User: The target is ribosome-binding factor A from the Bacteroidota/Chlorobiota group, possibly just one domain of it. Proteins of this family help bacteria mature the small ribosomal subunit. The binder is a 63-residue minibinder.

Target sequence: METKRQKRIAKIIQQDLAEILQGEIRRAGVKNFLVSVTKTYVTPDLTLARVYVSIFPPEKADESVAALRQNAKLIKHAVAQRVRHQLRKMPDLEFYRDDTLDYIERIDEALGNKPPRKNESGEKNDEAS

Starting binder sequence: MSEEMKRKLKELDDLIFRLDNKTMFFGMKVRVGGISEREARRDLREIAELIRQIAEKIEEIAQ

The two are predicted to dock like this:
Amino acid sequence: METKRQKRIAKIIQQDLAEILQGEIRRAGVKNFLVSVTKTYVTPDLTLARVYVSIFPPEKADESVAALRQNAKLIKHAVAQRVRHQLRKMPDLEFYRDDTLDYIERIDEALGNKPPRKNESGEKNDEAS
Amino acid sequence: MSEEMKRKLKELDDLIFRLDNKTMFFGMKVRVGGISEREARRDLREIAELIRQIAEKIEEIAQ
Repeated sequence: METKRQKRIAKIIQQDLAEILQGEIRRAGVKNFLVSVTKTYVTPDLTLARVYVSIFPPEKADESVAALRQNAKLIKHAVAQRVRHQLRKMPDLEFYRDDTLDYIERIDEALGNKPPRKNESGEKNDEAS
Repeated sequence: MSEEMKRKLKELDDLIFRLDNKTMFFGMKVRVGGISEREARRDLREIAELIRQIAEKIEEIAQ
């Protein structure tokens, strides 16, 4: 259960981070590549923001998340400069690939709304829950 | 298109995407600040090496 302060900080970060990433992609002229910030959660001690991103095309997702992670301090600094009048302390950023569709599918299976996936009984399913 | 050509084009696309990431974040570092001259030179050498690899791959595929 998030506090009002956690939710406020998360909203600020989600909005300003999305604007920064969109602006950098546009400035760089990178084509056929979309990054969306879909969820942001701030820890109770307000020191960390967990940022979930959806990436198109999906085959670029793992490398893109790795690049965001490698540049997390730079991105934190850029966001901190934009929001300095709203936040005195900017949390550290951690980036994750958004698996919301997998989470929804697993909930449906648990409730019996969708048949279990067939085949490859030894194969790991990448559905997130 | 042959499976070998598809593989080579995929490798090229991956190199180009990696270059896109590096140049984007390099430009950001310069604008946001905090990059030292030594760090900038290091980043630029990495970018130059990627450019060389891309050019070499393009020529290989275009033969």

Where does the binder sit, and what holds it there?

Expert: It lies across two target helices and the loop after the first. Glu24, Ile25, Arg27 and Ala28 come from the first helix, Val30 and Phe33 from the loop, and Lys60, Glu63, Ala67, Asn71, Leu74, Ile75 and His77 from the second. This surface mixes greasy patches with charges of both signs.

Nearly all the contact comes from the binder's helix 1. Its Phe17, Met24, Phe25 and Met28 cover greasy surface, while Asp13, Arg18 and Arg31 pair with Lys60, Glu63 and Glu24. Nothing here has been tested at the bench: the structures, and every effect on binding, are a model's predictions.

User: Step 1 pairs asparagine 21 to leucine with glycine 27 to asparagine, both in the binder's helix 1. Asn21 only grazes the target's Glu63 and Ala67, and Gly27 has no lasting contact. Rate the pair: helps, hurts, or neutral?

Expert: Helps, by the model's ranking. Both replacements are carried forward in the current lead. Leu21 now rests against Phe33, Glu63 and Ala67, while Asn27 still touches nothing. A likely reason is that a nonpolar side chain suits Phe33 and Ala67 better than a polar one, though the two replacements are not separated.

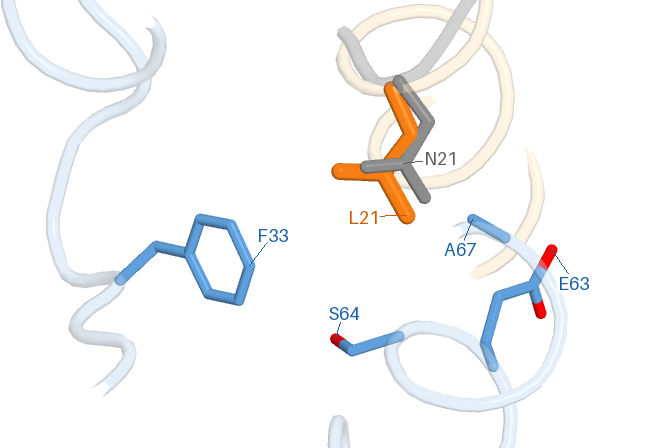
Asparagine 21 to leucine, with the old side chain in gray, the new one in orange and the target's Phe33, Glu63, Ser64 and Ala67 in blue. The close-ups each come from a single predicted structure, whose polar contacts are dashed; the text goes by what most predictions agree on, which may be fewer bonds.

User: Step 2 puts arginine at two helix 1 positions: phenylalanine 17 to arginine and lysine 29 to arginine. Phe17 covers Phe33, Lys60 and Glu63, and Lys29 lies along Leu74. Is this variant going to bind the target worse?

Expert: Yes, far worse, as predicted. The current lead stays. The binder is modelled in a different pose, with Arg17 against His77 and Arg29 just brushing Glu24 and Ala28. Losing the aromatic side chain that covered Phe33 may be part of it, but the pair can't be untangled.

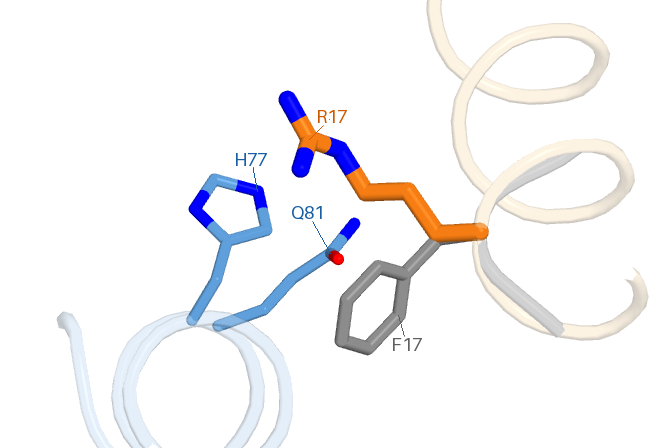
Phenylalanine 17 to arginine, with the old binder laid onto the new pose, near the target's His77 and Gln81.

User: Step 3 is phenylalanine 25 to aspartate with lysine 29 to valine. Phe25 sits in the middle of helix 1 against Ala67, Asn71 and Ile75, and Lys29 again lies along Leu74. Is the pair deleterious to binding of the target?

Expert: Yes, strongly deleterious in the prediction, so the current lead is unchanged. The model finds no pose it can trust, which leaves no new contacts to read. Aspartate's negative charge probably fits badly against Ala67 and Ile75, but valine 29 came along and its share is unknown.

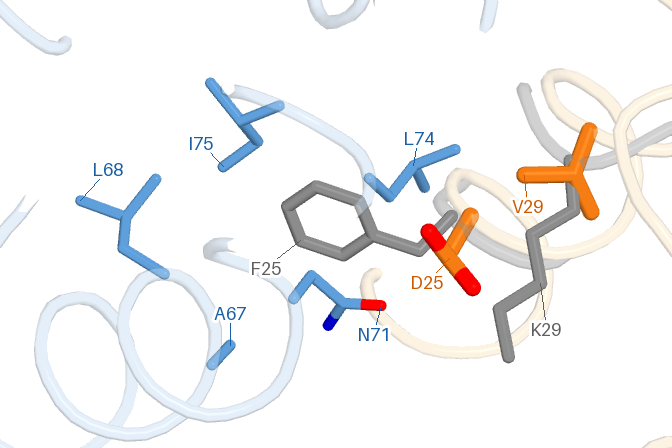
Phenylalanine 25 to aspartate and lysine 29 to valine, laid onto the earlier design's pose, near the target's Ala67, Leu68, Asn71, Leu74 and Ile75.

User: Step 4 is aspartate 20 to glutamate with lysine 29 to tyrosine, both in helix 1. Asp20 touches Val30 in the target's loop, and Lys29 touches Leu74. Should I expect a boost?

Expert: Yes, a boost is predicted, and both replacements join the current lead. Glu20 still meets Val30 and Tyr29 still meets Leu74. Around them, Lys22 gains a hydrogen bond to Gln70, the backbone of Val32 gains one to His77, and Ile35 reaches Lys73. Tyrosine's aromatic ring may simply suit Leu74 better than a charged lysine does.

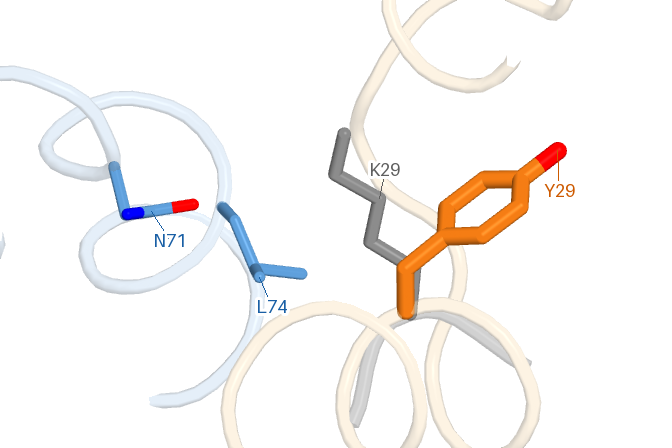
Lysine 29 to tyrosine, beside the target's Asn71 and Leu74.

User: Step 5 takes two neighbours in helix 1: phenylalanine 17 to tyrosine and arginine 18 to glutamate. Phe17 covers Phe33, Lys60 and Glu63, and Arg18 forms a salt bridge with Glu63. Helps, hurts, or neutral?

Expert: Hurts, and by a wide margin in the ranking, so the current lead holds. Tyr17 keeps all of Phe17's contacts and adds a hydrogen bond to Ser64. Glu18, however, now sits near Glu63, negative beside negative. That repulsion is the likelier culprit, though tyrosine was never judged alone.

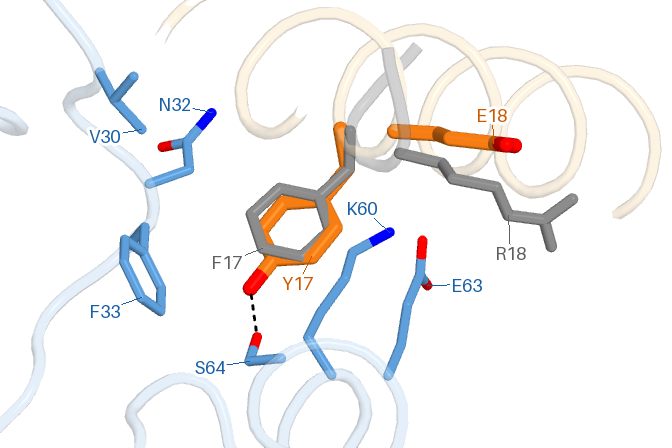
Phenylalanine 17 to tyrosine and arginine 18 to glutamate, near the target's Val30, Asn32, Phe33, Lys60, Glu63 and Ser64.

User: Step 6 is lysine 10 to threonine with methionine 24 to valine. Lys10, early in helix 1, has no lasting contact; Met24 fills space against Glu24, Ile25 and Ala28. Will this variant bind worse?

Expert: Yes, worse by the prediction, and the current lead stays. Val24 keeps Glu24 and Ile25 but loses Ala28. Thr10 touches nothing, as before. Phe25 and Met28 pick up some greasy contacts nearby, without rescuing the ranking. Valine is smaller than methionine, so it probably covers less of this patch.

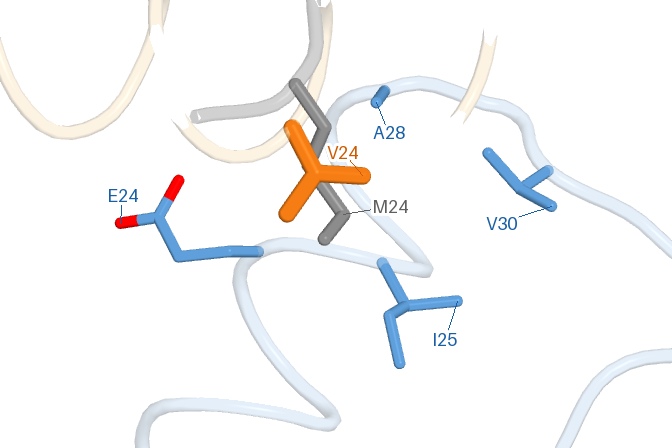
Methionine 24 to valine, near the target's Glu24, Ile25, Ala28 and Val30.

User: Step 7 is leucine 21 to tyrosine with arginine 31 to aspartate, both in helix 1. Leu21 rests on Phe33, Glu63 and Ala67. Arg31 pairs with Glu24 and also lies against Arg27, despite their matching charges. Is the pair deleterious?

Expert: Yes, severely so in the model's view, and the current lead remains. There is no reliable pose, so no new contacts can be described. An aspartate at 31 would swap attraction to Glu24 for repulsion, which is a plausible cause, but tyrosine 21 may contribute too.

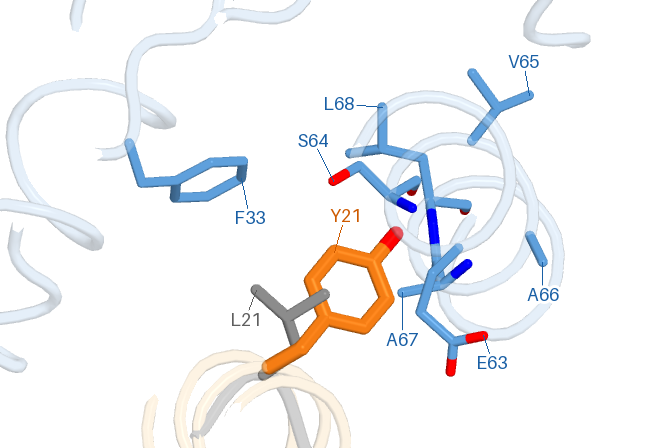
Leucine 21 to tyrosine, laid onto the earlier design's pose, near the target's Phe33, Glu63, Ser64, Val65, Ala66, Ala67 and Leu68.

User: Step 8 is methionine 28 to lysine with glycine 34 to threonine. Met28, in helix 1, covers Glu24 and Leu74. Gly34, in the loop after that helix, comes only lightly near Lys73 and His77. Should I expect this to boost binding?

Expert: No, expect a steep decline, according to the prediction. The current lead stands. Again the model settles on no dependable pose. A charged lysine is probably a poor partner for Leu74, though threonine 34 can't be cleared.

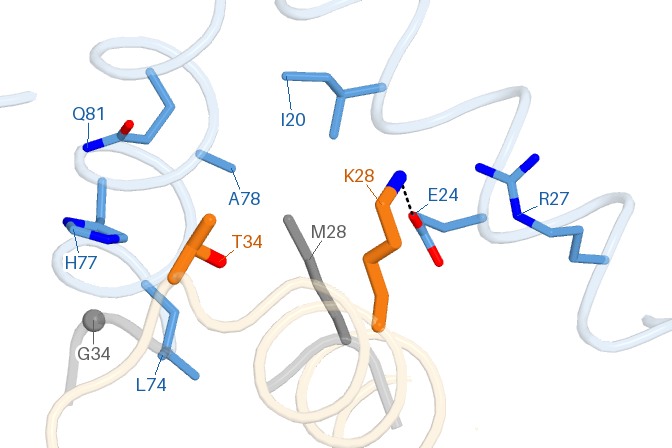
Methionine 28 to lysine and glycine 34 to threonine, near the target's Ile20, Glu24, Arg27, Leu74, His77, Ala78 and Gln81.

User: Step 9 is leucine 21 to serine with glutamate 39 to alanine. Leu21 rests on Phe33, Glu63 and Ala67. Glu39, in the binder's helix 2, forms a salt bridge with Lys73. Rate it: helps, hurts, or neutral?

Expert: Hurts, the model predicts, so neither replacement is kept. Ser21 just grazes Ala67, and Ala39 has no lasting contact. The hydrogen bonds from Lys22 and Glu46 to Gln70 vanish as well. Both new side chains are small and offer less to the target, which fits the drop without dividing the blame.

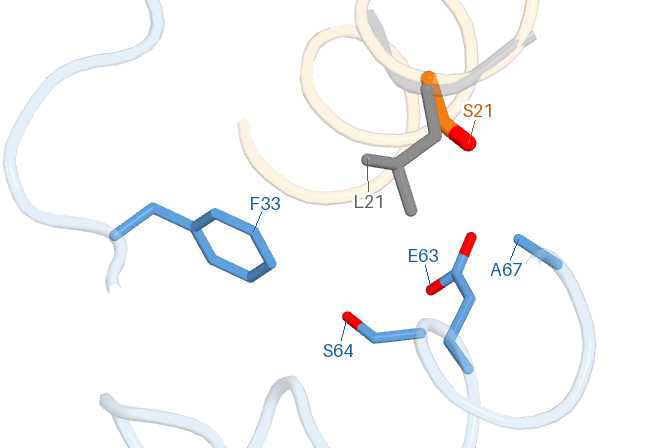
Leucine 21 to serine, near the target's Phe33, Glu63, Ser64 and Ala67.

User: Step 10 is serine 2 to phenylalanine with aspartate 43 to glutamate. Ser2, near the start of the chain, touches nothing steadily. Asp43, in helix 2, skims Gln70 and Asn71. Is this variant going to bind worse?

Expert: Yes, worse in the prediction; the current lead is unchanged. Glu43 actually gains a hydrogen bond to Gln70, and Phe2 still has no lasting contact. The contacts don't explain this result.

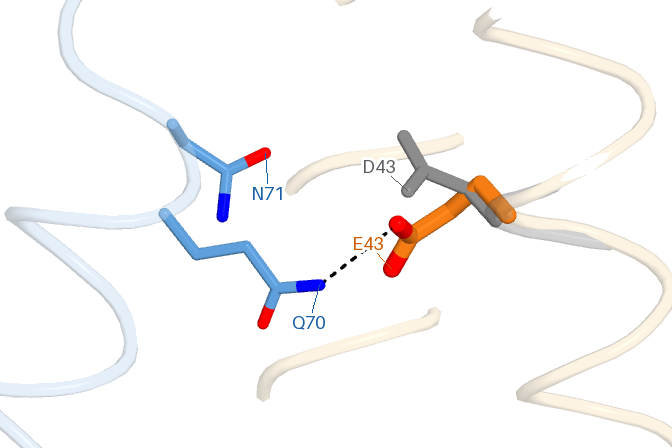
Aspartate 43 to glutamate, near the target's Gln70 and Asn71.

User: Step 11 is lysine 22 to arginine with arginine 31 to tyrosine, both in helix 1. Lys22 makes a hydrogen bond to Gln70, and Arg31 pairs with Glu24 beside Arg27. Is the pair deleterious?

Expert: Yes, heavily, by the model's estimate, and the current lead stays. Neither Arg22 nor Tyr31 holds a steady contact with the target. Leu21 also loses Ala67, and Ile35 loses Lys73. Tyrosine carries no positive charge to answer Glu24, a likely part of the loss, with arginine 22 as a second suspect.

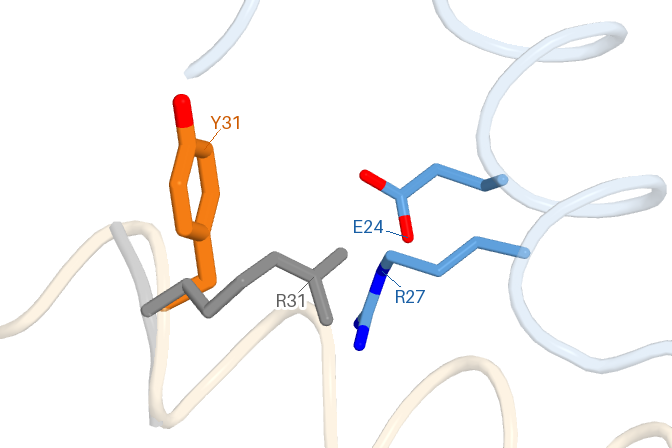
Arginine 31 to tyrosine, near the target's Glu24 and Arg27.

User: Step 12 is serine 2 to alanine with tyrosine 29 to valine. Ser2 has no lasting contact, and Tyr29 lies against Leu74. Should I expect a boost?

Expert: No, expect a decline; the model ranks it worse and the current lead holds. Val29 still touches Leu74, and Ala2 touches nothing. Val32 gains His77 and Ala78, but Ile35 loses Lys73 and Leu74. Valine is smaller and has no aromatic ring, so it probably gives Leu74 less cover.

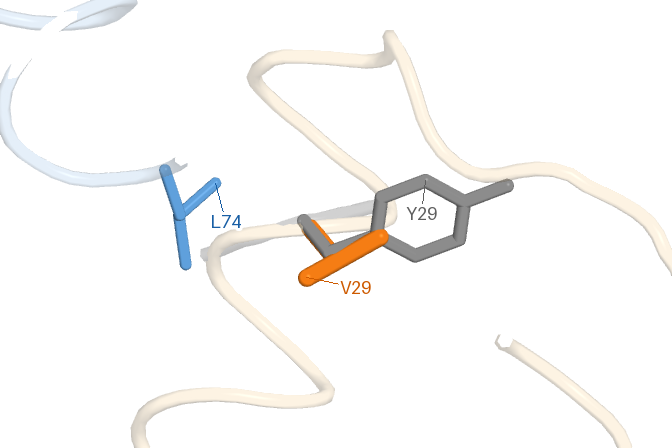
Tyrosine 29 to valine, beside the target's Leu74.

User: Step 13 is phenylalanine 17 to methionine with glutamate 39 to lysine. Phe17 covers Phe33, Lys60 and Glu63; Glu39 pairs with Lys73. Helps, hurts, or neutral?

Expert: Hurts, with a large predicted loss, so the current lead remains. The binder takes up a different pose: Met17 now lies against His77, Ala78 and Gln81, and Lys39 hydrogen-bonds to the backbone of the target's Gly29. In the old pose, lysine 39 would have met Lys73 with a matching charge, which may have disfavored it.

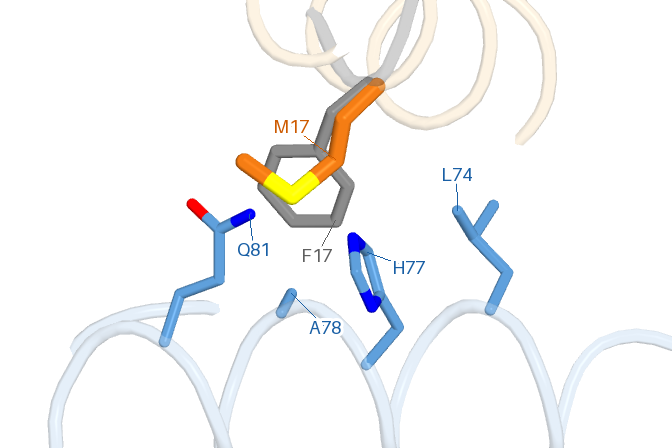
Phenylalanine 17 to methionine, with the old binder laid onto the new pose, near the target's Leu74, His77, Ala78 and Gln81.

User: Step 14 is glutamate 20 to tyrosine with glutamate 39 to isoleucine. Glu20 touches Val30, and Glu39 pairs with Lys73. Will this variant bind the target worse?

Expert: Yes, worse by the prediction, and neither replacement is carried forward. Tyr20 keeps Val30, but Ile39 makes no steady contact. Phe25 loses Leu74 and Lys22 loses Gln70, while Val32 gains packing on Leu74 and His77. Uncharged isoleucine cannot replace the salt bridge to Lys73, a reasonable but unproven explanation.

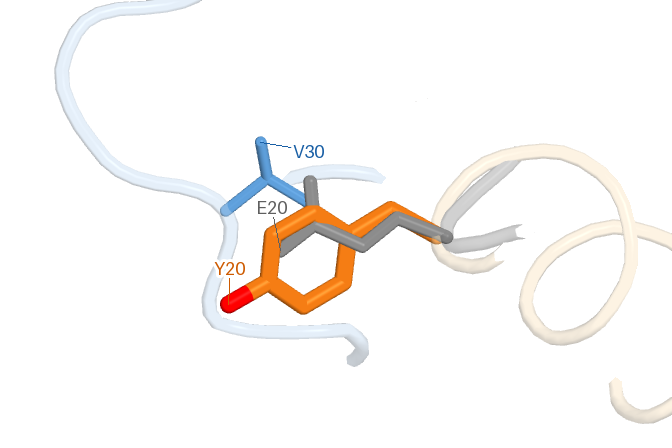
Glutamate 20 to tyrosine, beside the target's Val30.

User: Step 15 is phenylalanine 17 to leucine with isoleucine 35 to aspartate. Phe17 covers Phe33, Lys60 and Glu63. Ile35, in the loop after helix 1, lies on Lys73 and Leu74. Is the pair deleterious?

Expert: Yes, profoundly, in the model's ranking. The current lead stays, and no trustworthy pose emerges for the variant. A charged aspartate probably sits poorly against Leu74, but leucine 17 could matter just as much.

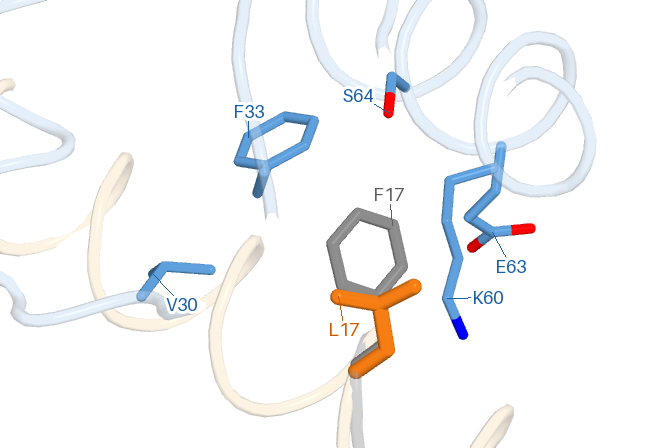
Phenylalanine 17 to leucine, laid onto the earlier design's pose, near the target's Val30, Phe33, Lys60, Glu63 and Ser64.

User: Step 16 is aspartate 13 to tyrosine with arginine 31 to asparagine, both in helix 1. In the current lead Asp13 makes only slight contact with Lys60, while Arg31 pairs with Glu24. Should I expect a boost?

Expert: No, expect a sharp decline, as modelled. The current lead is kept. Tyr13 and Asn31 both lack steady contacts, and Val32's new touch on Ala78 doesn't compensate. Asparagine is polar but uncharged, so the lost attraction to Glu24 is again a likely factor.

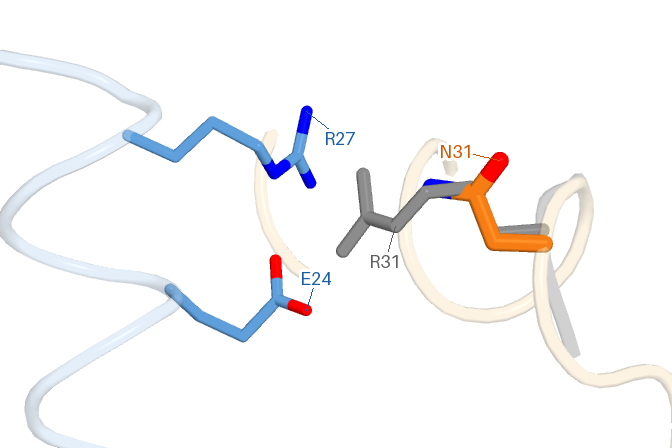
Arginine 31 to asparagine, near the target's Glu24 and Arg27.

User: Step 17 is aspartate 14 to methionine, in helix 1, with alanine 62 to leucine, near the end of helix 2. Neither old residue has a lasting contact. Rate the pair: helps, hurts, or neutral?

Expert: Helps, the model predicts, and both replacements enter the current lead. Met14 now lies against Glu63, and Val32 gains His77. Leu62 still touches nothing. Removing a negative charge may make it easier to sit beside acidic Glu63, though leucine 62's share is unknown.

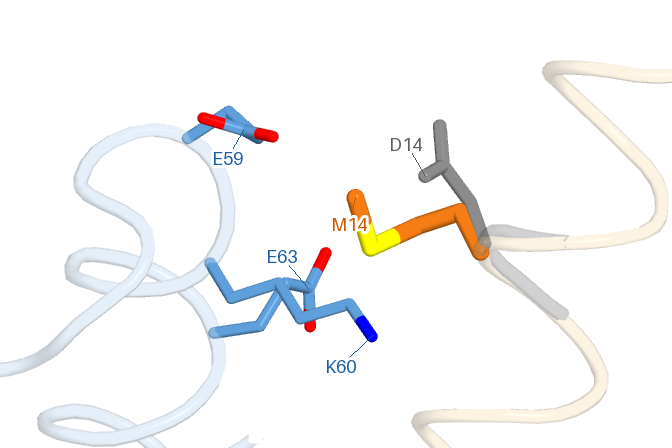
Aspartate 14 to methionine, near the target's Glu59, Lys60 and Glu63.

User: Step 18 is aspartate 13 to proline with arginine 31 to phenylalanine, both in helix 1. Asp13 makes only slight contact with Lys60, and Arg31 pairs with Glu24 and lies on Arg27. Is this variant going to bind worse?

Expert: Yes, far worse in the prediction, so the current lead stands. The pose shifts; Pro13 has no steady contact, and Phe31 keeps Arg27 but not the salt bridge to Glu24. Proline tends to disrupt helices, which may add to the harm, but the two replacements can't be told apart.

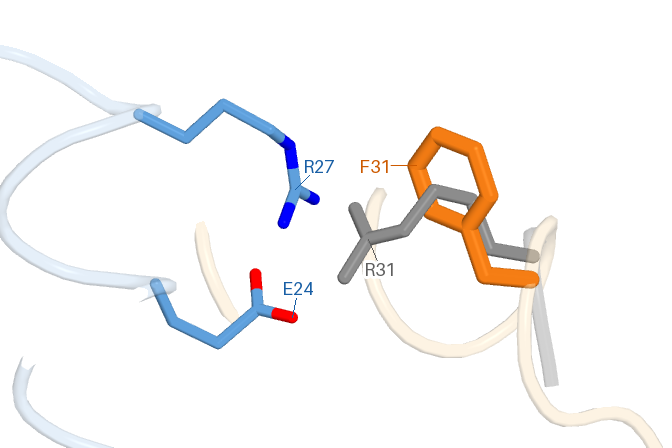
Arginine 31 to phenylalanine, near the target's Glu24 and Arg27.

User: So which design comes out on top?

Expert: The lead from step 17, ranked far better than the start. It carries methionine 14, glutamate 20, leucine 21, asparagine 27, tyrosine 29 and leucine 62, and the model is confident of its interface.

Final binder sequence: MSEEMKRKLKELDMLIFRLELKTMFFNMYVRVGGISEREARRDLREIAELIRQIAEKIEEILQ

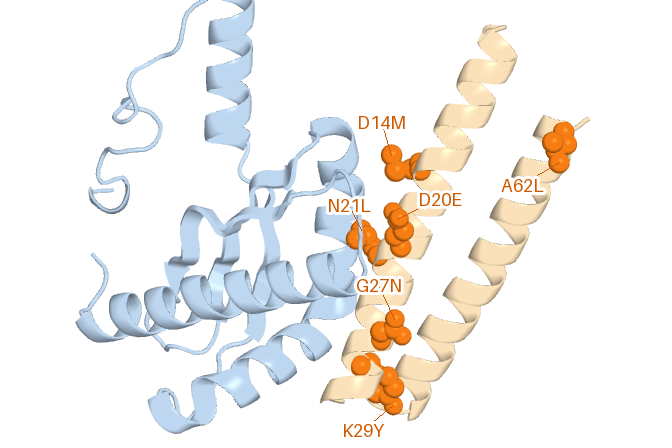
The whole final complex, with the target in pale blue, the binder in pale orange and the side chains that differ from the start as orange spheres.

User: What does this target want from a binder?

Expert: The predictions favor a helix with a greasy face and well-placed charges. At 17, phenylalanine covers Phe33, and every variant with arginine, methionine or leucine there falls far behind. Tyrosine keeps the contacts, but it came with a reversed charge at 18, so it remains an open question. Leucine suits 21, beside Phe33 and Ala67; the serine and tyrosine variants both rank lower. Methionine at 24 and 28 and phenylalanine at 25 cover the greasy ground from Ile25 to Leu74 and Ile75. Tyrosine at 29 looks better than lysine or valine against Leu74, and isoleucine 35 also lies there.

Among the charges, arginine 31 stands out: aspartate, tyrosine, asparagine and phenylalanine all come with large predicted losses, as expected if Glu24 wants a positive partner. Arginine 18 plays that part for Glu63, and glutamate 39 offers Lys73 a negative one.

What to avoid, then, is a charge set against the greasy patch, an acid facing Glu24 or Glu63, a lysine facing Lys73, and probably a proline within helix 1. Hold all this with some doubt, since every step changed two residues at once. The case is firmest where several different partners gave the same result, as at 17 and 31, and weakest where a position was tried only once.